Minibinder variants against a Bacillota rhodanese-like domain

The starting design was a helical minibinder of 69 residues that lay with its first two helices against a rhodanese-like domain-containing protein from Bacillota. The changes in binding described here were predicted by a computational model, as were the structures, and none was observed experimentally.

Target sequence: MKELETIAFREIEKYKNDRNCIIIDLRSGEQFREGHVDGAWNIPYEYLEEARSMLPRQKLLLLYCERGGTAMLAGKELMEKGYRVKAAVGGFEH

Starting design: MDEFDAMLYVILNLIENGYGDQAEEILNNLPGEVRRRLVAEIKKKPKKFPPERRRALGRMVRRLEREDR

Co-folded model of the target and the binder:
């Protein structure tokens, strides 16, 4: 059984300049505009499957949302499709 | 939302937030037909960006269109 790896949300911004990582903000565009992790791609969860083909398979995808639930769901879905992912525990709360 | 519209959203969001280098990297890794369609839509948006981003967008578009030829 393959286990989804996690990362504490406050550790995510350490990877904003790591060329082998992509930080993905799964929240709405409105939430993203109000504040987000620097360098993150905004891919609202409802767009994720349709946007998936633009995601590189060789990089680590670091997913976050507001509180962690959506990131865990999205992370499992992407892992099942062969992507390298970690889901944030916690999230970008306002 | 279909695949094209989702891609366009992600790319425009990156450009709007000053991440044009990442947007260009994505576009360069897409099939040429898809890239050309996305670039065409991106070109329709320049008046919605601050002047600095419009200039950077113009440079990016010219680079991409030259490579597609």

Binder helix 1 ran across the target's strand residues W41, N42 and I43 and helical residues Y47, E50, A51 and M54. The following loop reached target G39, and helix 2 covered target W41 and M54. Each variant carried several binder replacements and was compared with the baseline, the best design up to that point.

M7H and N13D changed helix 1 residues that rested on target M54 and F32, respectively. With both applied, predicted binding weakened sharply. No reliable pose emerged, so there were no new contacts to explain the loss.

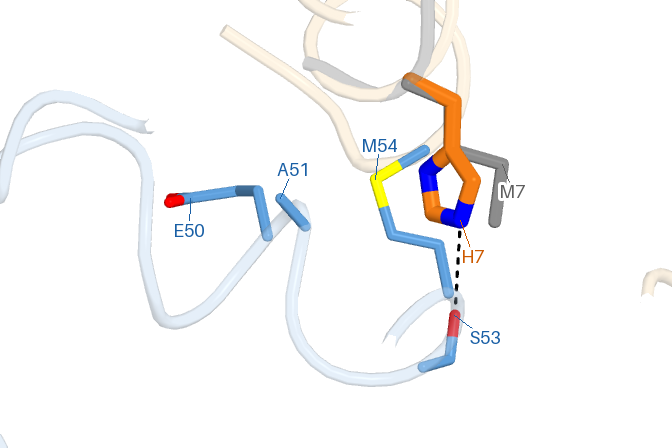
M7H near target E50, A51, S53 and M54, with the old side chain gray, the new one orange and target residues blue. These views use one predicted model apiece and draw its polar contacts as dashes; the text follows the consensus of the predictions, so the two can differ.

L14E replaced a helix 1 leucine lying on target W41, and E25M removed helix 2's salt bridge to target K59. The predicted interaction was essentially unaffected, and the baseline stayed. E14 hydrogen-bonded to the target's N42 backbone while M25 settled on W41, perhaps offsetting what was lost.

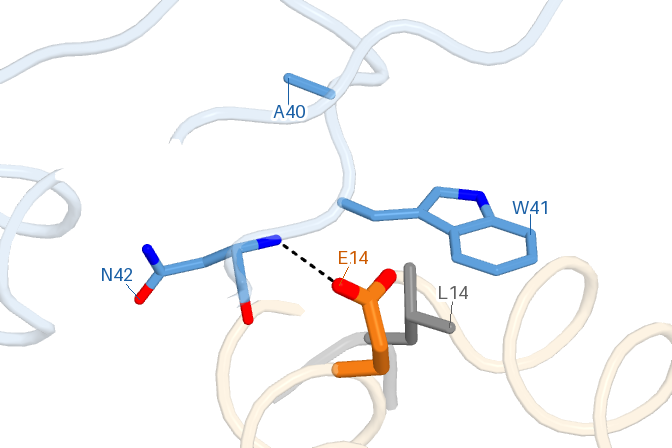
L14E with target A40, W41 and N42.

D2E, E3L and N13H altered an N-terminal residue grazing target E50, a helix 1 hydrogen bond to target S53, and the contact with target F32. When modeled, the complex was strongly destabilized and had no dependable pose. Both variants lacking N13 had fared this way, suggesting that its small, neutral amide mattered, though neither isolated it.

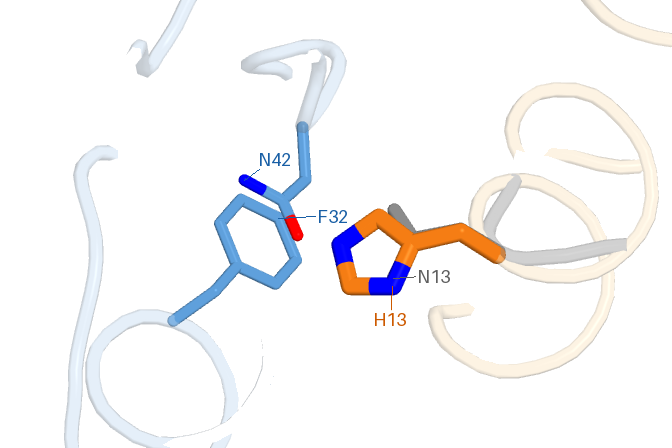
N13H, overlaid on the earlier design's pose, with target F32 and N42.

M7L changed the residue on target M54, while E25M again removed the bridge to K59. In the model, this left the binder worse at binding. L7 touched target A51 and M54, but M25 found no steady partner. Since E25M had been tolerated earlier, the branched leucine was the likelier cause.

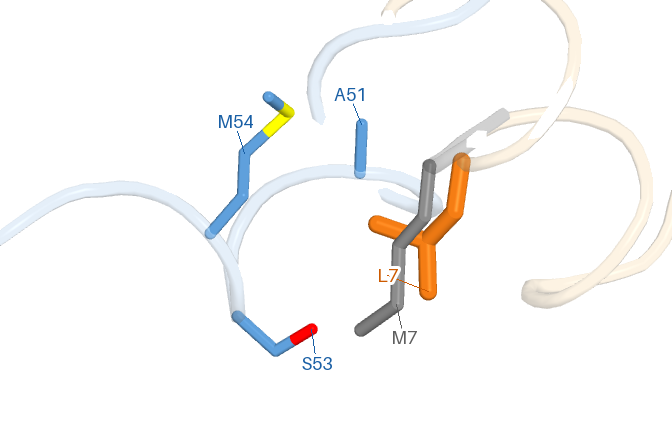
M7L with target A51, S53 and M54.

E3R and M7Q replaced the helix 1 residues meeting target S53 and M54. Predicted binding strengthened, and this variant became the baseline. R3 formed a salt bridge with target E50, and Q7 stayed against M54. Putting a positive charge in place of a negative one beside E50 plausibly helped, although Q7 may have contributed.

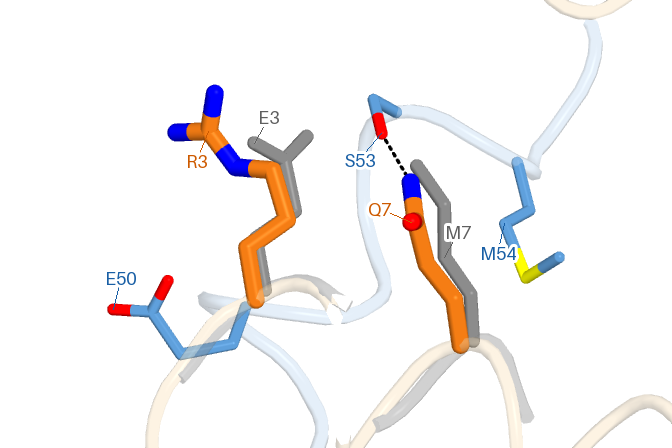
M7Q and E3R with target E50, S53 and M54.

Y19Q replaced a loop tyrosine hydrogen-bonded to target D38 and the G39 backbone, and I26V shortened a helix 2 residue on target W41 and M54. The modeled interaction benefited, and both were carried forward. Q19 kept the G39 bond but not the D38 bond, while V26 retained its partners. Smaller side chains may have fitted more comfortably.

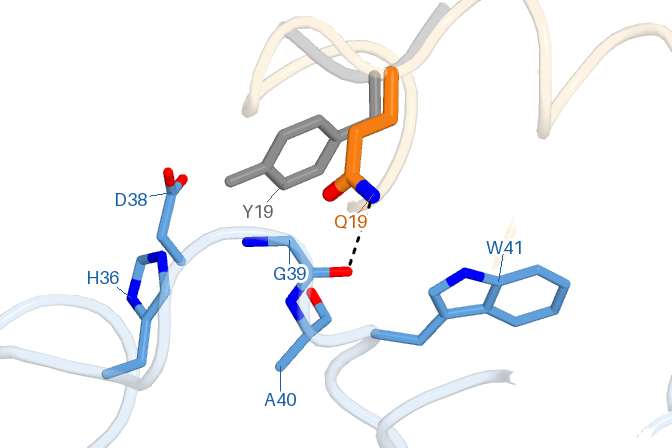
Y19Q with target H36, D38, G39, A40 and W41.

I11V and L14M changed helix 1 residues lying on target M54 and W41. The modeled complex was destabilized. M14 still met W41, but V11 hardly reached M54, and binder Y9 lost hold of target N42. Shortening position 11 probably loosened the hydrophobic packing.

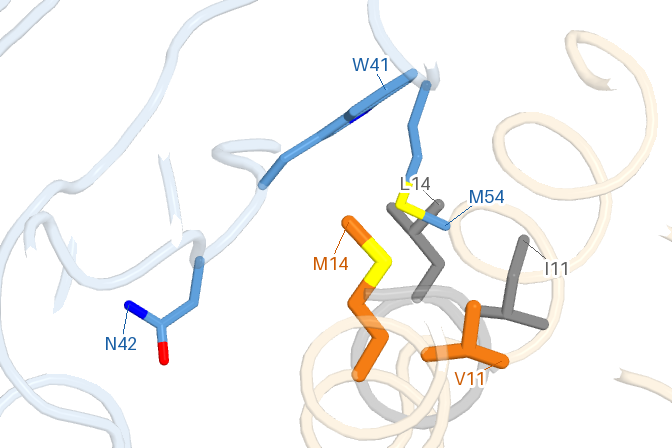
L14M and I11V with target W41, N42 and M54.

D2G, L14I and E25Q replaced residues grazing target E50, resting on W41 and pairing with K59. The binder appeared far worse at binding in the model. G2 had no steady contact, I14 stayed on W41, and Q25 hydrogen-bonded to K59, while binder Q19 came away from target G39. Isoleucine, which branches close to the backbone, may have disturbed the fit nearby.

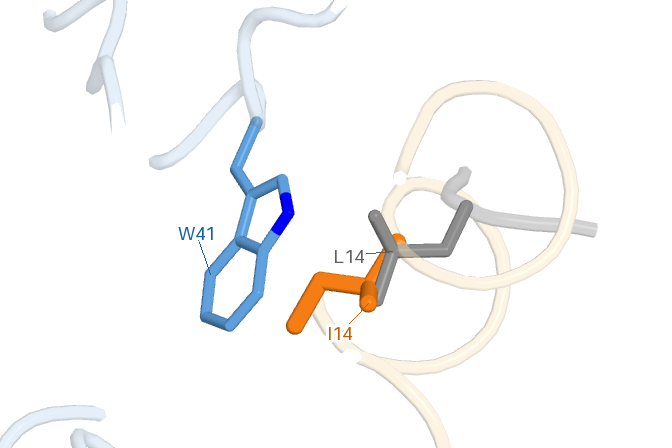
L14I with target W41.

Y9V removed a helix 1 ring that spanned target N42, P44 and Y47 and hydrogen-bonded to N42, while L30V changed a loop residue brushing target M54. Predicted binding weakened. V30 packed against M54, but V9 reached only Y47, probably too little to stand in for the tyrosine.

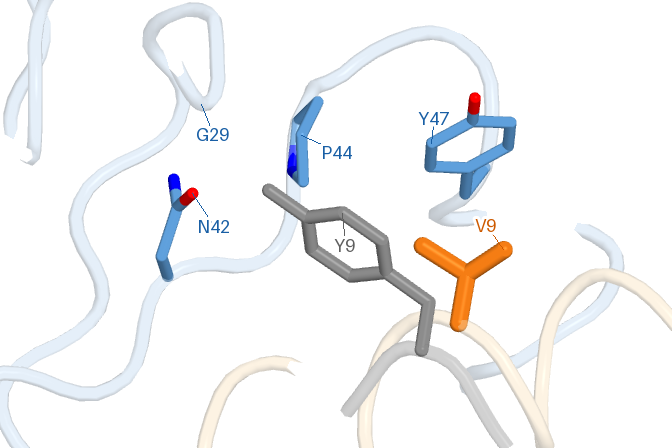
Y9V with target G29, N42, P44 and Y47.

V10Y and I11T replaced helix 1 neighbors on target M54, and E25V removed the bridge to K59. The predicted interaction suffered badly, leaving no trustworthy pose. Tyrosine may have been too bulky for the center of the interface, and threonine too short and polar for M54.

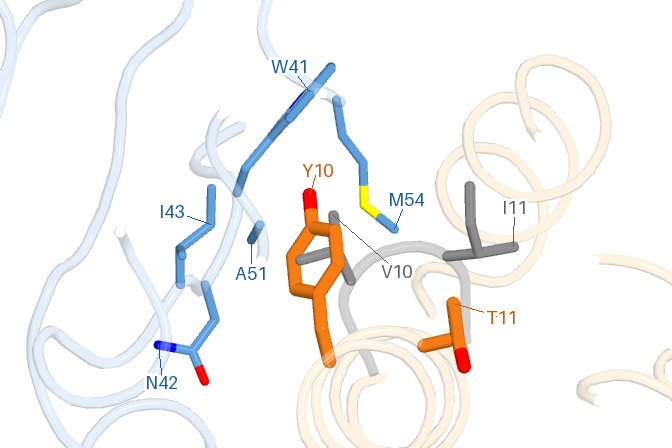
V10Y and I11T with target W41, N42, I43, A51 and M54.

I11L changed a contact with target M54, and Q22M replaced a helix 2 residue that lay on target W41 and hydrogen-bonded to it. The modeled complex was about as stable as before, so neither was kept. L11 and M22 preserved the packing, suggesting that leucine was long enough and the hydrogen bond dispensable.

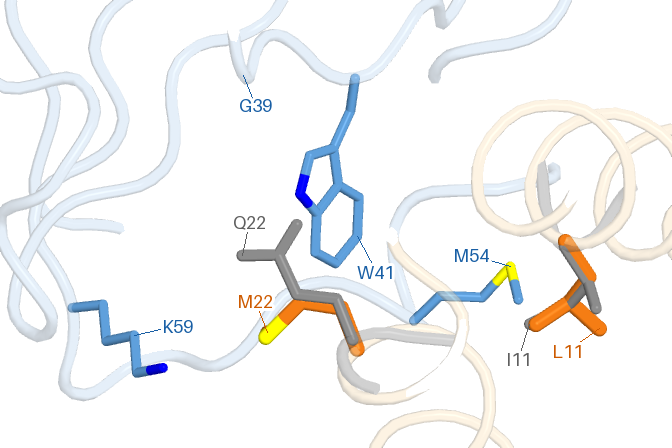
Q22M and I11L with target G39, W41, M54 and K59.

M1N and L14F replaced the N-terminal residue on target Y47 and the leucine on target W41. The model showed a poorer binder. N1 made no lasting contact, and although F14 stayed on W41, binder Y9 and Q19 lost their hydrogen bonds to target N42 and G39. The larger ring may have displaced them.

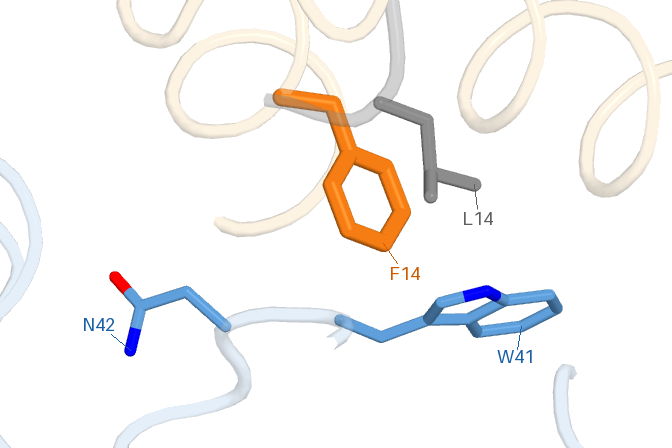
L14F with target W41 and N42.

A6V enlarged a helix 1 residue on target E50 and A51, Q22N shortened a contact with target W41, and V61I changed a helix 4 residue with no steady target contact. Predicted binding strengthened, and all three entered the baseline. V6 additionally reached target Y47, N22 stayed on W41 without the hydrogen bond, and I61 remained out of contact. Binder Q19 gained a bond to the target's A40 backbone. Fuller packing by valine was a plausible reason, though it was not isolated.

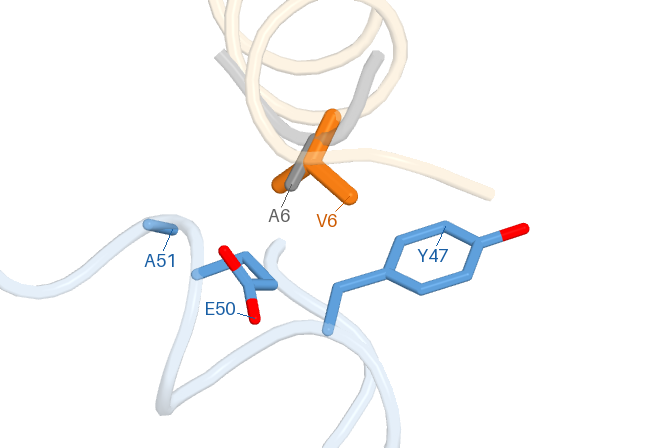
A6V with target Y47, E50 and A51.

M1I, Q19N and E25M replaced residues on target Y47, the G39–A40 backbone and K59, respectively. The predicted interaction was little changed, and the baseline stood. I1 touched target E46 and Y47, N19 kept only the G39 bond, and M25 lay on target W41 and P56. New packing may have balanced the lost polar contacts.

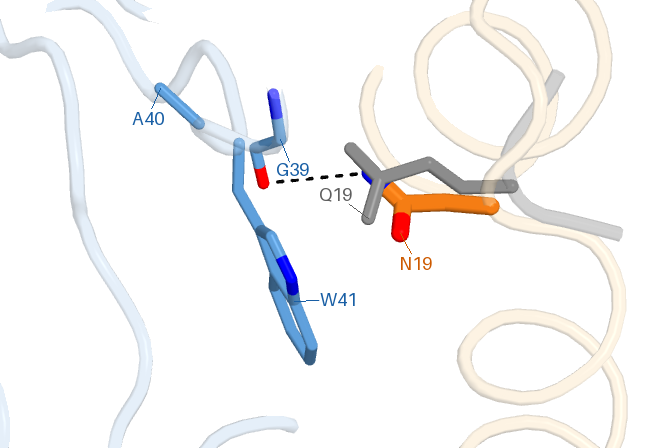
Q19N with target G39, A40 and W41.

N22P changed the helix 2 residue on target W41, and L30H the loop residue skimming target M54. The complex was destabilized in the model. P22 and H30 both packed on those partners, but binder N13 and Q19 lost bonds to the target's N42 and A40 backbone. Proline's rigidity may have shifted the binder.

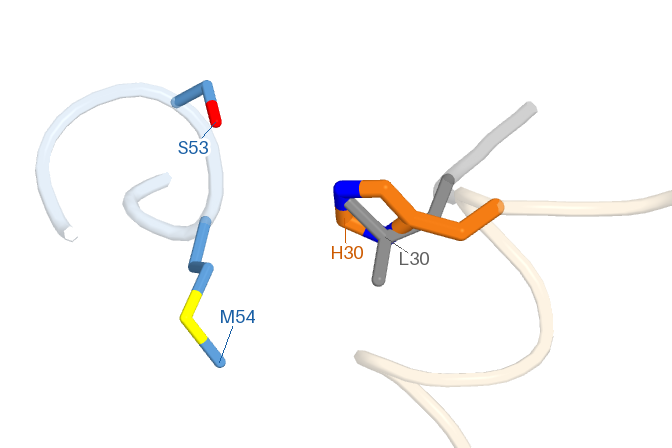
L30H with target S53 and M54.

V6P, Y9W and N17F replaced helix 1 residues on target Y47, E50 and A51, across N42 to Y47, and just reaching F32 and H36, respectively. Modeled binding was worse. W9 added target G29 and F17 packed on F32, R33 and H36, but W9 lacked the N42 hydrogen bond and P6 lost A51. That missing bond, or proline straining the helix, may have outweighed the added surface.

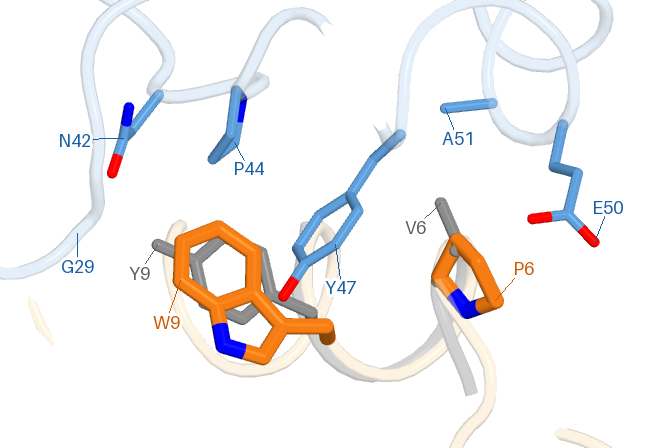
Y9W and V6P with target G29, N42, P44, Y47, E50 and A51.

Y9D and I11V shortened the residues lying on target N42, P44 and Y47 and on M54. Predicted binding weakened. D9 made no steady contact and V11 again only brushed M54, so both probably left gaps.

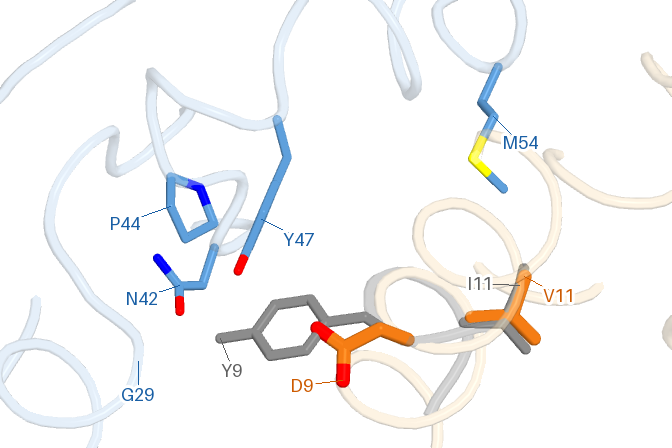
Y9D and I11V with target G29, N42, P44, Y47 and M54.

R3S removed the salt bridge to target E50, and V10Y enlarged the residue on target M54. The predicted interaction suffered severely, with no credible pose. This second such result with Y10 pointed to crowding, though the lost bridge could also have counted.

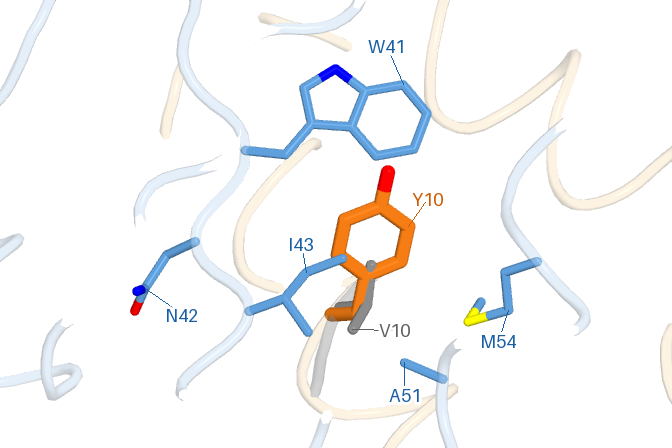
V10Y, overlaid on the earlier design's pose, with target W41, N42, I43, A51 and M54.

L14I and Q19F replaced the leucine on target W41 and the glutamine bonded to the target's G39–A40 backbone. The modeled complex was greatly destabilized. I14 remained on W41, but F19 had no steady contact. Its ring could not form those hydrogen bonds, and isoleucine may again have fitted poorly.

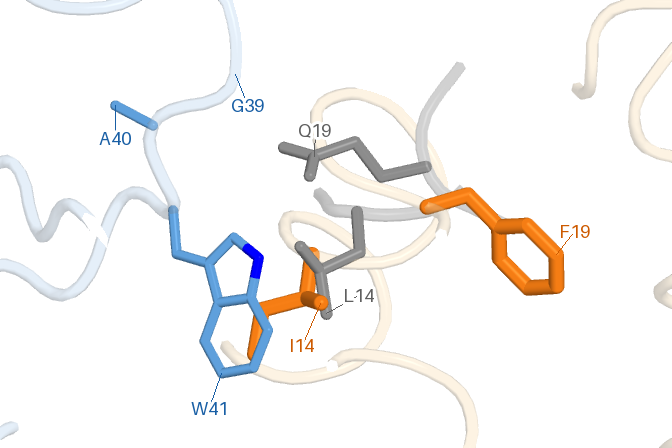
Q19F and L14I with target G39, A40 and W41.

The best design overall carried E3R, A6V, M7Q, Y19Q, Q22N, I26V and V61I. It was predicted to bind far better than the starting design, with a confidently modeled interface.

Final design: MDRFDVQLYVILNLIENGQGDNAEEVLNNLPGEVRRRLVAEIKKKPKKFPPERRRALGRMIRRLEREDR

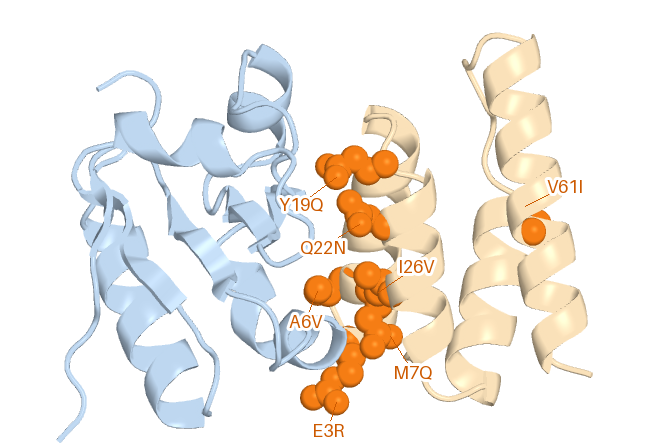
The whole final complex, with the target pale blue, the binder pale orange and side chains differing from the start as orange spheres.

The predictions favored modestly sized hydrophobic side chains over target W41, Y47 and M54: valine at binder positions 6, 10 and 26, isoleucine or leucine at 11, and leucine at 14, where glutamate was also tolerated alongside E25M. Around these, they favored arginine at 3 for target E50, glutamine at 7 beside M54, tyrosine at 9 across N42, P44 and Y47, asparagine at 13 by N42, and an amide at 19 for the G39 backbone. Position 22 accepted amides or methionine, and the salt bridge from 25 to target K59 appeared replaceable.

Since replacements always came in groups, the cautions are inferences. The predictions argued against replacing binder Y9 or N13, tyrosine at 10, shorter residues at 11, isoleucine, methionine or phenylalanine at 14, phenylalanine at 19, and proline at 6 or 22.